Designing a minibinder for a DUF3303 protein

A methionine stands out at this site, on a helix that runs beside an exposed strand edge. The target is a DUF3303 domain-containing protein from a Dehalococcoidia bacterium, and the binder has 84 residues. All structures and binding effects here come from prediction, and none from a laboratory measurement.

Target sequence: MKFVVIAVWDVGKAAEVSKLSDKVDAAPPPGYKVLARYVCLAAPFDGIPSGKGVTILNVEAESAEAIVAAVYPSMLAGVDINVVPVMEIPSGGVSEVEKKMRG

Starting binder: GDEKLEKYLKKHFDEFEIFPLNKDLVLAFAYKKKTGLYKVMIFRRDKKAKEPKYSLVFTLNKEDFEKSKDDFLRTVEKLRKAEQ

Folding the sequences together gives this model.
């Protein structure tokens, strides 16, 4: 199952949070895989406090436990983490997915 | 002990359950009828904060929540042991 993970971190802790992320990438929990990772170059939506950075990840995970294990060190470092399941939509397939969701 | 959190959850959700993790952290399951969605949240206790703030939230539909509920509870037990 695929998820989007949105991580909001303190710019003053960027180095610490980056090292934590590298440590997880070097030894990921079983059943956890990062498919893509993006640092936002601007706040992606309203309500992001000043002095915060935002990272968006697309991950594949076999369990909720795997995601928690991957993000827990960052959570303890003060990163605010939001996780939502997502469905990948192929290029050119958007209308077909919309029709199926409509029923 | 977690009266502020209970008050917050009653205000924002229709149903909830609370699972203390340790002195600093609390897990909550919450459901909102209007959206039909479950939230699985880990809150950090902060006596100075006006409102509870979560450090981790999953937003799940009913099917995904039911499949994952036991995984979250097992994770809670592992995290509690690691804090000792």
């Amino acid at each position: 199952m695929k998820f989007v993970v949105i991580a909001v971190w303190d710019v003053g802790k960027a180095a610490e949070v980056s090292k934590l992320s590298d440590k997880v990438d070097a030894a990921p929990p079983p059943g956890y895989k990062v498919l893509a990772r993006y640092v936002c170059l601007a706040a992606p939506f309203d309500g992001i406090p000043s002095g915060k950075g935002v990272t968006i990840l697309n991950v594949e995970a076999e369990s909720a436990e795997a995601i928690v294990a991957a993000v827990y060190p960052s959570m303890l470092a003060g990163v605010d983490i939001n996780v939502v399941p997502v469905m990948e939509i192929p290029s050119g397939g958007v209308s077909e997915v919309e029709k199926k969701m409509r029923g | 002990g977690d009266e502020k959190l209970e008050k917050y959850l009653k205000k924002h959700f229709d149903e909830f359950e609370i699972f203390p993790l340790n002195k600093d952290l609390v897990l909550a399951f919450a459901y909102k009828k209007k959206t039909g969605l479950y939230k699985v949240m880990i809150f950090r206790r902060d006596k100075k904060a006006k409102e509870p703030k979560y450090s981790l939230v999953f937003t799940l539909n009913k099917e995904d929540f039911e499949k994952s509920k036991d995984d979250f509870l097992r994770t809670v037990e592992k995290l509690r042991k690691a804090e000792q």

The binder's fourth strand, S55 to L60, pairs with the target's strand at I81 and V83. Its L56 and F58 reach toward the target's helix, which carries that methionine, M75, and its second helix meets target A64, E65, V68 and Y72. Every swap is in the binder and is made on the current lead, initially the starting design.

Could F29I weaken the interaction with the target? Unlikely; it should strengthen it greatly, and this design becomes the current lead. Neither side chain at this second-strand position keeps a steady contact with the target. Elsewhere, binder D71 gains contact with target S63, and binder R74 forms a salt bridge with target E65. The smaller, strand-favoring isoleucine may help indirectly, by changing how the binder's second helix settles.

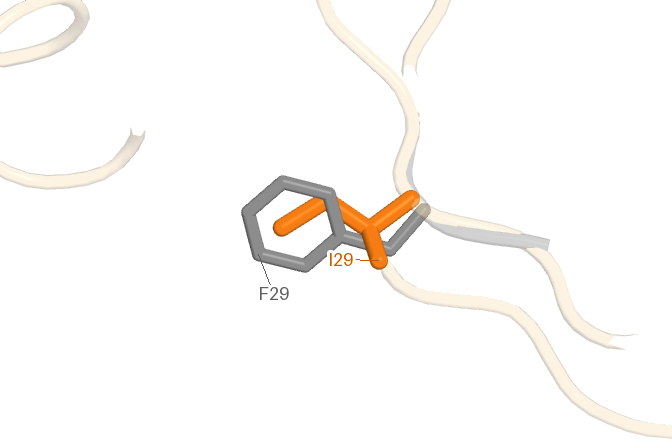
F29I, with no target residue near enough to draw; close-ups show old side chains in gray, new ones in orange and target residues in blue. These views use one predicted model apiece and draw its polar contacts as dashes; only those that persist from model to model count as bonds in the text.

Could V57I/F58W/R74E cost the binder some of its grip? Yes, the predicted grip loosens sharply, and no reliable binding arrangement emerges. In the current lead, F58 nestles among target A64, I67, V68 and V83, where tryptophan may be too bulky. R74E also puts a negative charge where arginine pairs with target E65. Either could matter, and neither can be separated from V57I on the pairing strand.

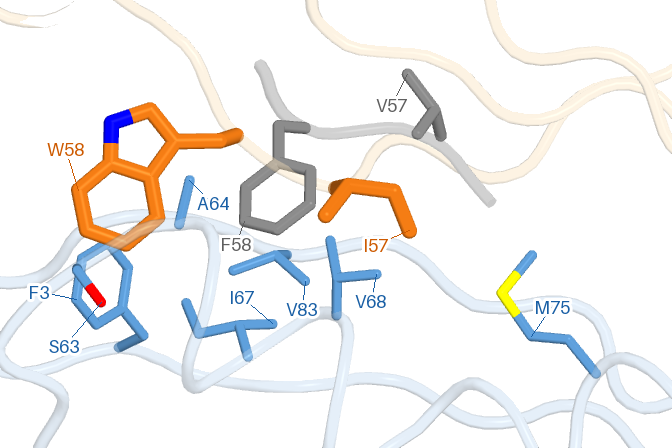
F58W and V57I near target A64, I67, V68 and V83.

Weaker or stronger: the binder with S55F/R74W/L79M? Much weaker, by prediction, with its position on the target left uncertain. The original S55 lies against target M75 at the start of the strand pairing, and binder L79 rests on target Y72. A large ring at 55 might crowd the pairing, while tryptophan cannot supply the salt bridge to target E65, but the swaps are not tested apart.

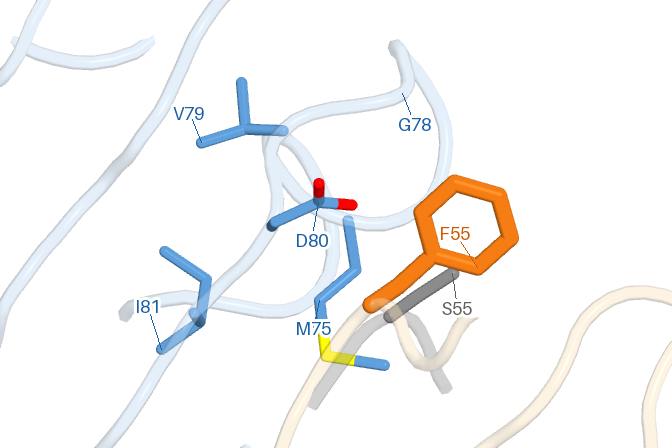
S55F beside target M75, G78 and D80.

How does S55K/V57K/T75V affect binding? It enhances predicted binding, and the current lead now carries these swaps along with F29I. K55 keeps serine's contacts, adds a salt bridge to target D80 and hydrogen-bonds to the backbone of target G78. K57 preserves the strand pairing, though it gives up valine's contact with target N82, which binder Y54 now engages. Binder V75 touches target E65 as well as V68, and binder R44 gains a hydrogen bond to target L76's backbone. Charge matching and a more hydrophobic helix face plausibly help, but the credit belongs to the set.

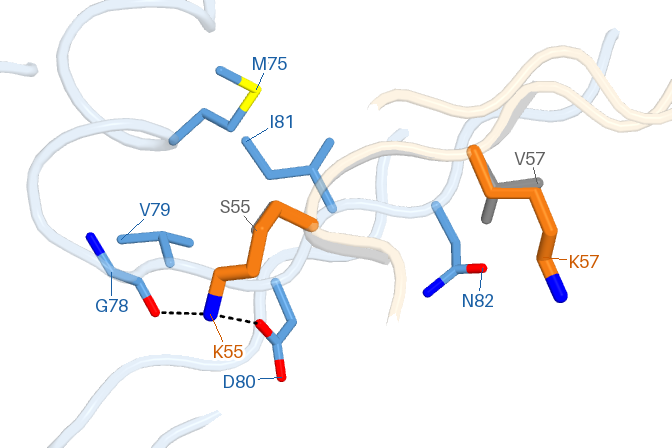
S55K and V57K near target G78, D80, I81 and N82.

Verdict on L56M/F58W/T59F? Highly detrimental in the model, which cannot place the binder with confidence. L56 normally sits among target V68, V71, M75 and I81, F58 fills the neighboring hollow, and T59 bonds to target V83 through its backbone. Enlarging all these side chains may push the paired strands apart.

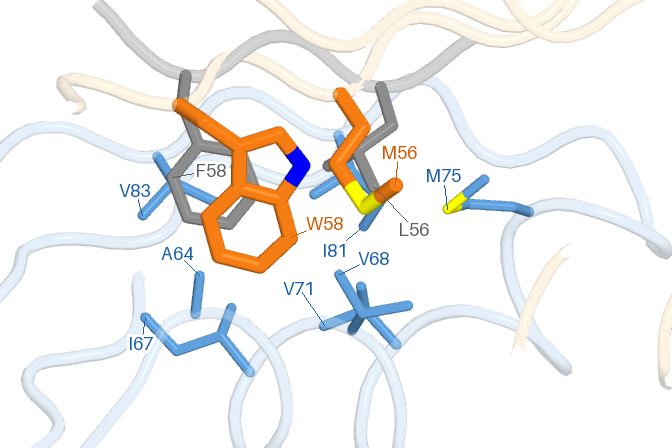
L56M and F58W facing target I67, V68, V71, M75, I81 and V83.

Could K55R/F58Y/K78Y weaken the interaction? Yes, it likely weakens it a great deal. R55 keeps the salt bridge to target D80 but loses G78. Y58 reaches target F3 and leaves V68, bringing a hydroxyl into hydrophobic surroundings. Binder Y78 only grazes target E65, where lysine makes a salt bridge, and binder R74 loses its bridge too. Binder L56 also slips off target V71, so the damage seems spread across charged and hydrophobic contacts.

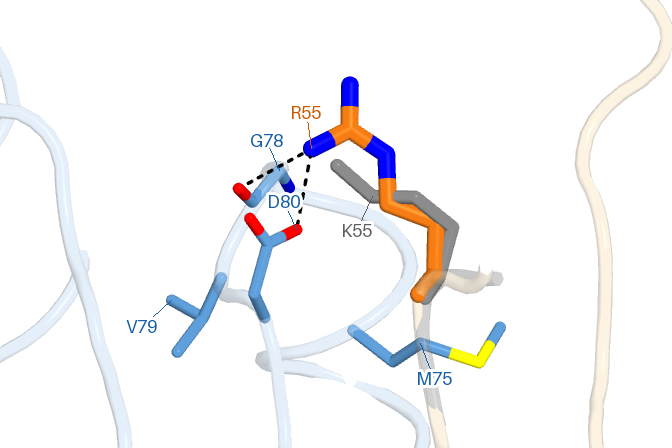
K55R beside target M75, G78 and D80.

Could D71N cost the binder some of its grip? Yes, the computed grip loosens drastically, leaving no dependable picture of the complex. Binder D71 lies against target S63 and A64 and hydrogen-bonds to the backbone of A64, at the start of the target's helix. Such helix ends expose backbone NH groups and favor a nearby negative charge. Asparagine is similar in size but neutral, so this lone swap suggests that the charge matters.

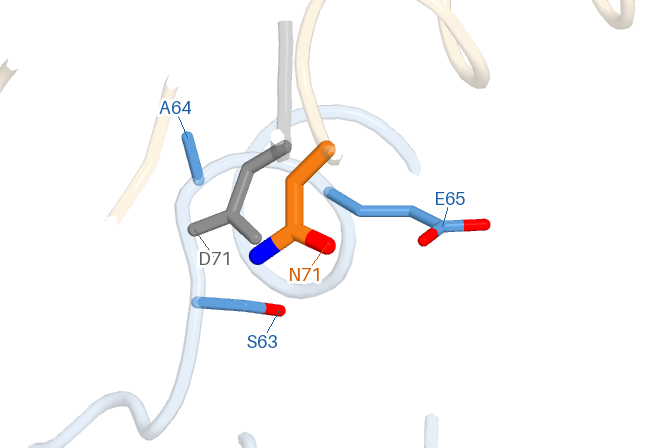
D71N near target S63, A64 and E65.

Weaker or stronger: the binder with K55R/V75P/L79M? Far weaker in the prediction, with no convincing placement on the target. Binder V75 sits within the second helix, against target E65 and V68. Proline lacks the backbone NH that a helix needs and could distort this one, although the swaps facing target D80 and Y72 may also contribute.

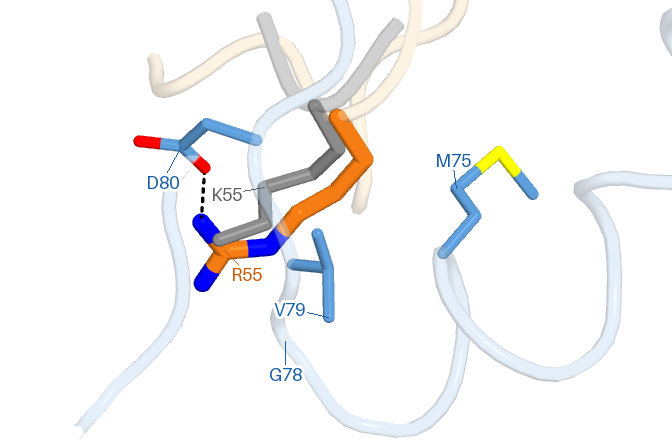
K55R near target M75, G78, V79 and D80.

What does R44K do to binding? Predicted binding is essentially unaltered, and the current lead keeps its arginine. From the binder's third strand, R44 hydrogen-bonds to the backbone of target L76, whereas the shorter lysine makes no lasting contact. That bond appears dispensable.

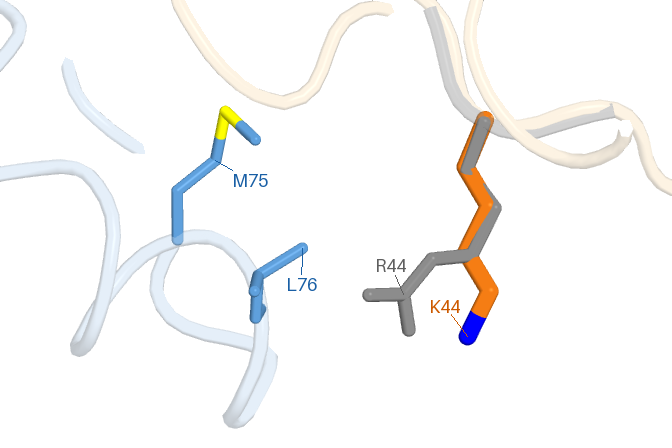
R44K beside target M75 and L76.

Verdict on D64W/D71R/R74N? Strongly detrimental, as modelled, despite new contacts. Binder W64 rests on target M1 and P85, which aspartate merely brushes. Binder R71 forms a salt bridge with target E65 but loses the backbone bond to A64, and binder N74 replaces its own position's bridge to E65 with a hydrogen bond. F58 also loses target A64. The result fits a need for aspartate at 71, though other swaps accompany it here.

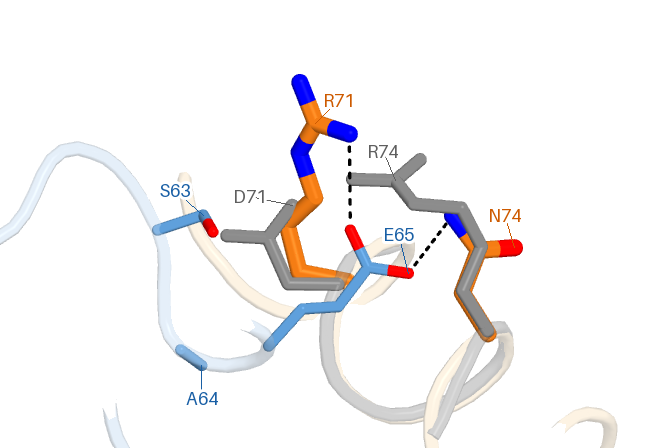
D71R and R74N near target S63, A64 and E65.

Could R44E/K55E/K57R weaken the interaction? Yes, it likely does. E55 retains only its backbone pairing with target I81, losing M75, G78 and the D80 salt bridge, while E44 has no steady partner. R57 adds a hydrogen bond to target N82, but binder Y54 leaves that residue and binder K53 lets go of target D80. Repulsion between E55 and target D80 is a plausible part of the loss.

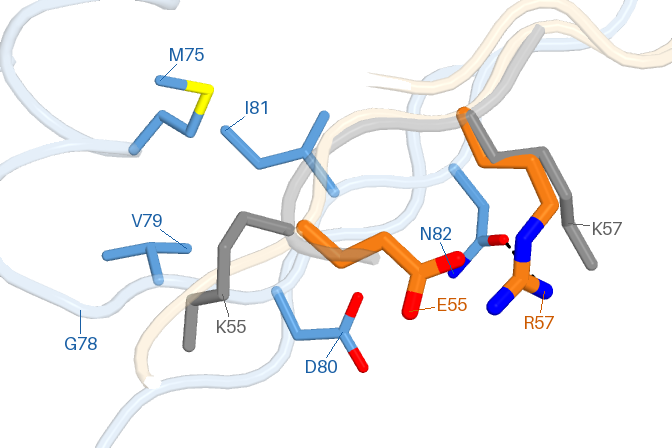
K55E and K57R near target D80, I81 and N82.

Could R44I/T59W/L79V cost the binder some of its grip? Yes, the modelled grip loosens considerably. W59 keeps the backbone bond to target V83 and adds contacts with N82 and V84, and binder V79 still meets target Y72. However, I44 hardly reaches target M75, binder K53 loses its bridge to target D80, and binder D71 ends up near the like-charged target E65. These shifts suggest a less favorable seating, without singling out a swap.

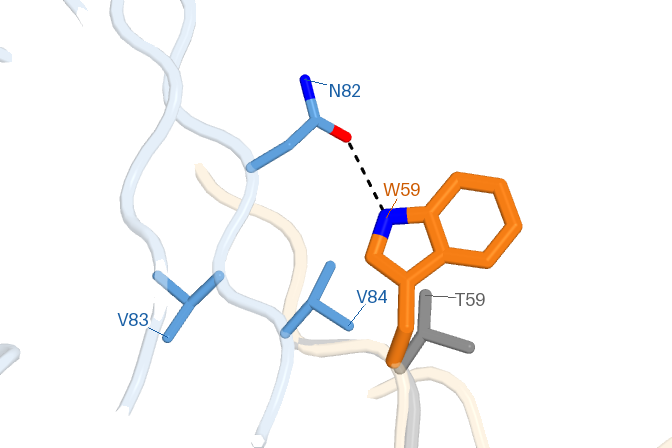
T59W beside target N82, V83 and V84.

Weaker or stronger: the binder with L25I/Y54R/L60P? Much weaker, the model suggests, and it finds no trustworthy arrangement. In the current lead, binder L25 touches target Y72 and M75, Y54 engages target N82, and L60 rests on target P85. Proline could disturb the end of the pairing strand, though losing the tyrosine ring or reshaping the leucine might matter too.

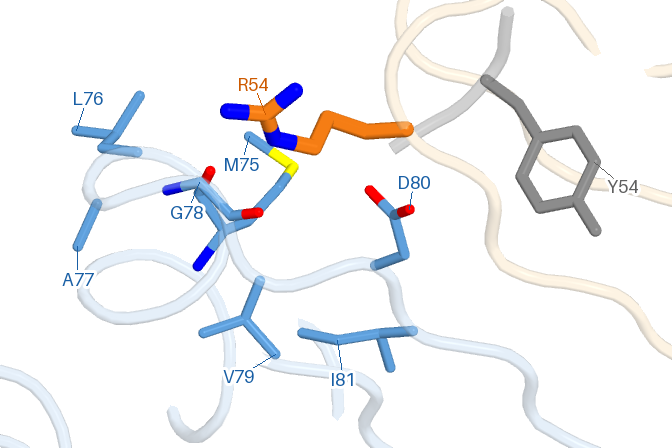
Y54R, laid onto the earlier design's pose, near target M75 through I81.

What is the consequence of I42M/K55M/F58A? Greatly reduced predicted binding, with the binder's position unresolved. Binder I42 and K55 both touch target M75. Methionine at 55 cannot form the salt bridge to target D80, and alanine at 58 would leave the hollow by target I67 and V83 largely empty. Both are plausible costs.

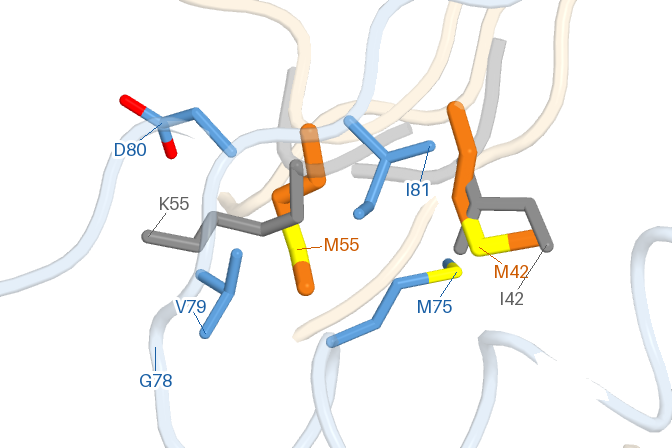
K55M and I42M near target M75, G78 and D80.

Verdict on V26A? Neutral in the prediction, so the current lead stands. Neither valine nor alanine at this second-strand position holds a contact with the target, and the binder seems to tolerate the smaller side chain.

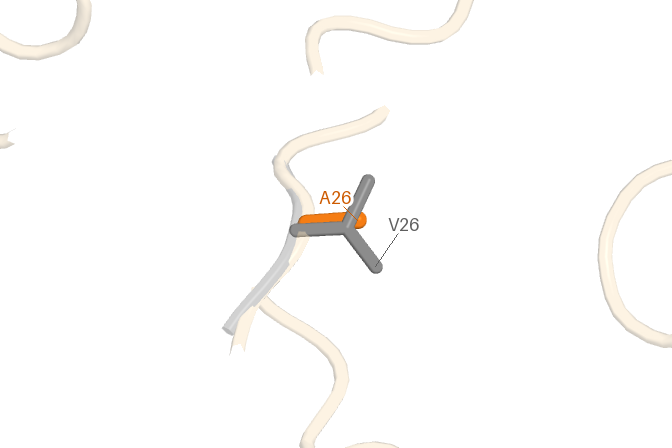
V26A, with no target residue close enough to be drawn.

Could K57L weaken the interaction? Yes, it probably weakens it. Leucine keeps the same backbone bonds to target I81 and V83 as lysine, while binder L25, elsewhere, loses touch with target M75. The contacts at 57 itself do not explain the decline.

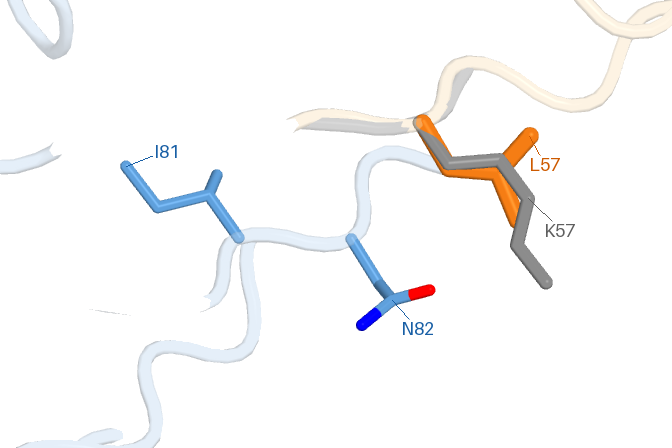
K57L beside target I81 and N82.

Could S68T/D70G/L79M cost the binder some of its grip? No, the predicted grip tightens, and this design becomes the current lead. Binder T68 sits against target A64, which serine only skims, perhaps thanks to its extra methyl group. Binder position 70 has no steady contact before or after, M79 keeps leucine's contact with target Y72, and binder K67 newly meets target M1. No swap can take the credit alone, but L79M, also present in earlier weaker designs, is evidently tolerable here.

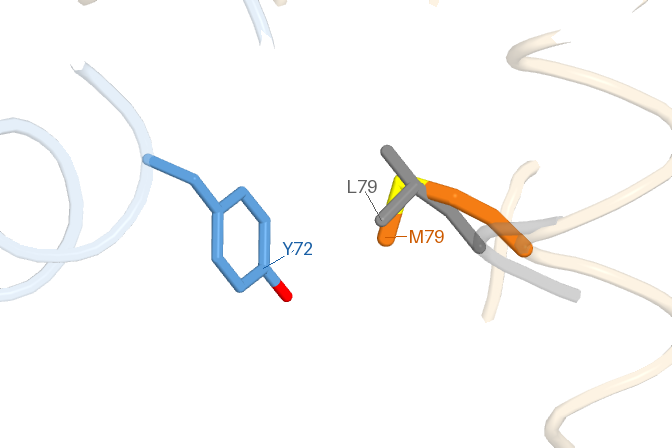
L79M beside target Y72.

That design is the best overall. It carries F29I/S55K/V57K/S68T/D70G/T75V/L79M, has a confidently modelled interface and is predicted to bind far better than the start.

Final binder: GDEKLEKYLKKHFDEFEIFPLNKDLVLAIAYKKKTGLYKVMIFRRDKKAKEPKYKLKFTLNKEDFEKTKGDFLRVVEKMRKAEQ

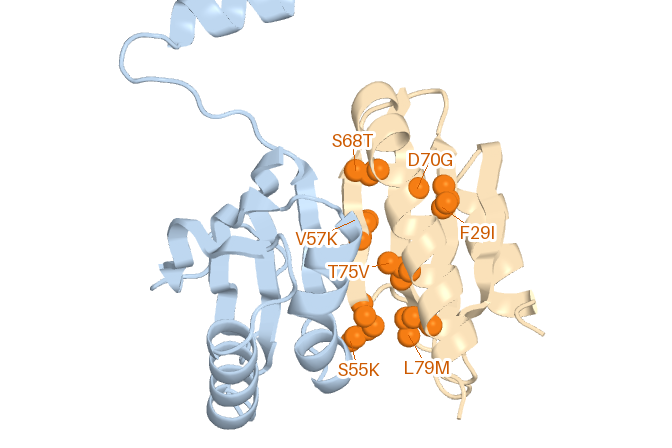
The whole final complex, with the target pale blue, the binder pale orange and side chains that differ from the start as orange spheres.

What does this target want from a binder? The predictions favor a strand whose backbone, at binder positions 55, 57 and 59, pairs with target I81 and V83. Leucine at 56 and phenylalanine at 58 fill the hydrophobic groove alongside, while binder L25, I42, V75 and M79 cover target V68, Y72 and M75. Isoleucine is favored over phenylalanine at 29, away from the interface, and lysine over leucine at 57.

Around that core, the predictions favor aspartate at binder 71 for the start of the target's helix, lysines at 53 and 55 for target D80, and positive side chains at 74 and 78 for target E65. They argue against removing the charge at 71 and, from combined swaps only, against resizing F58, placing acids opposite target D80 or E65, and putting proline in the contacting strand or helix.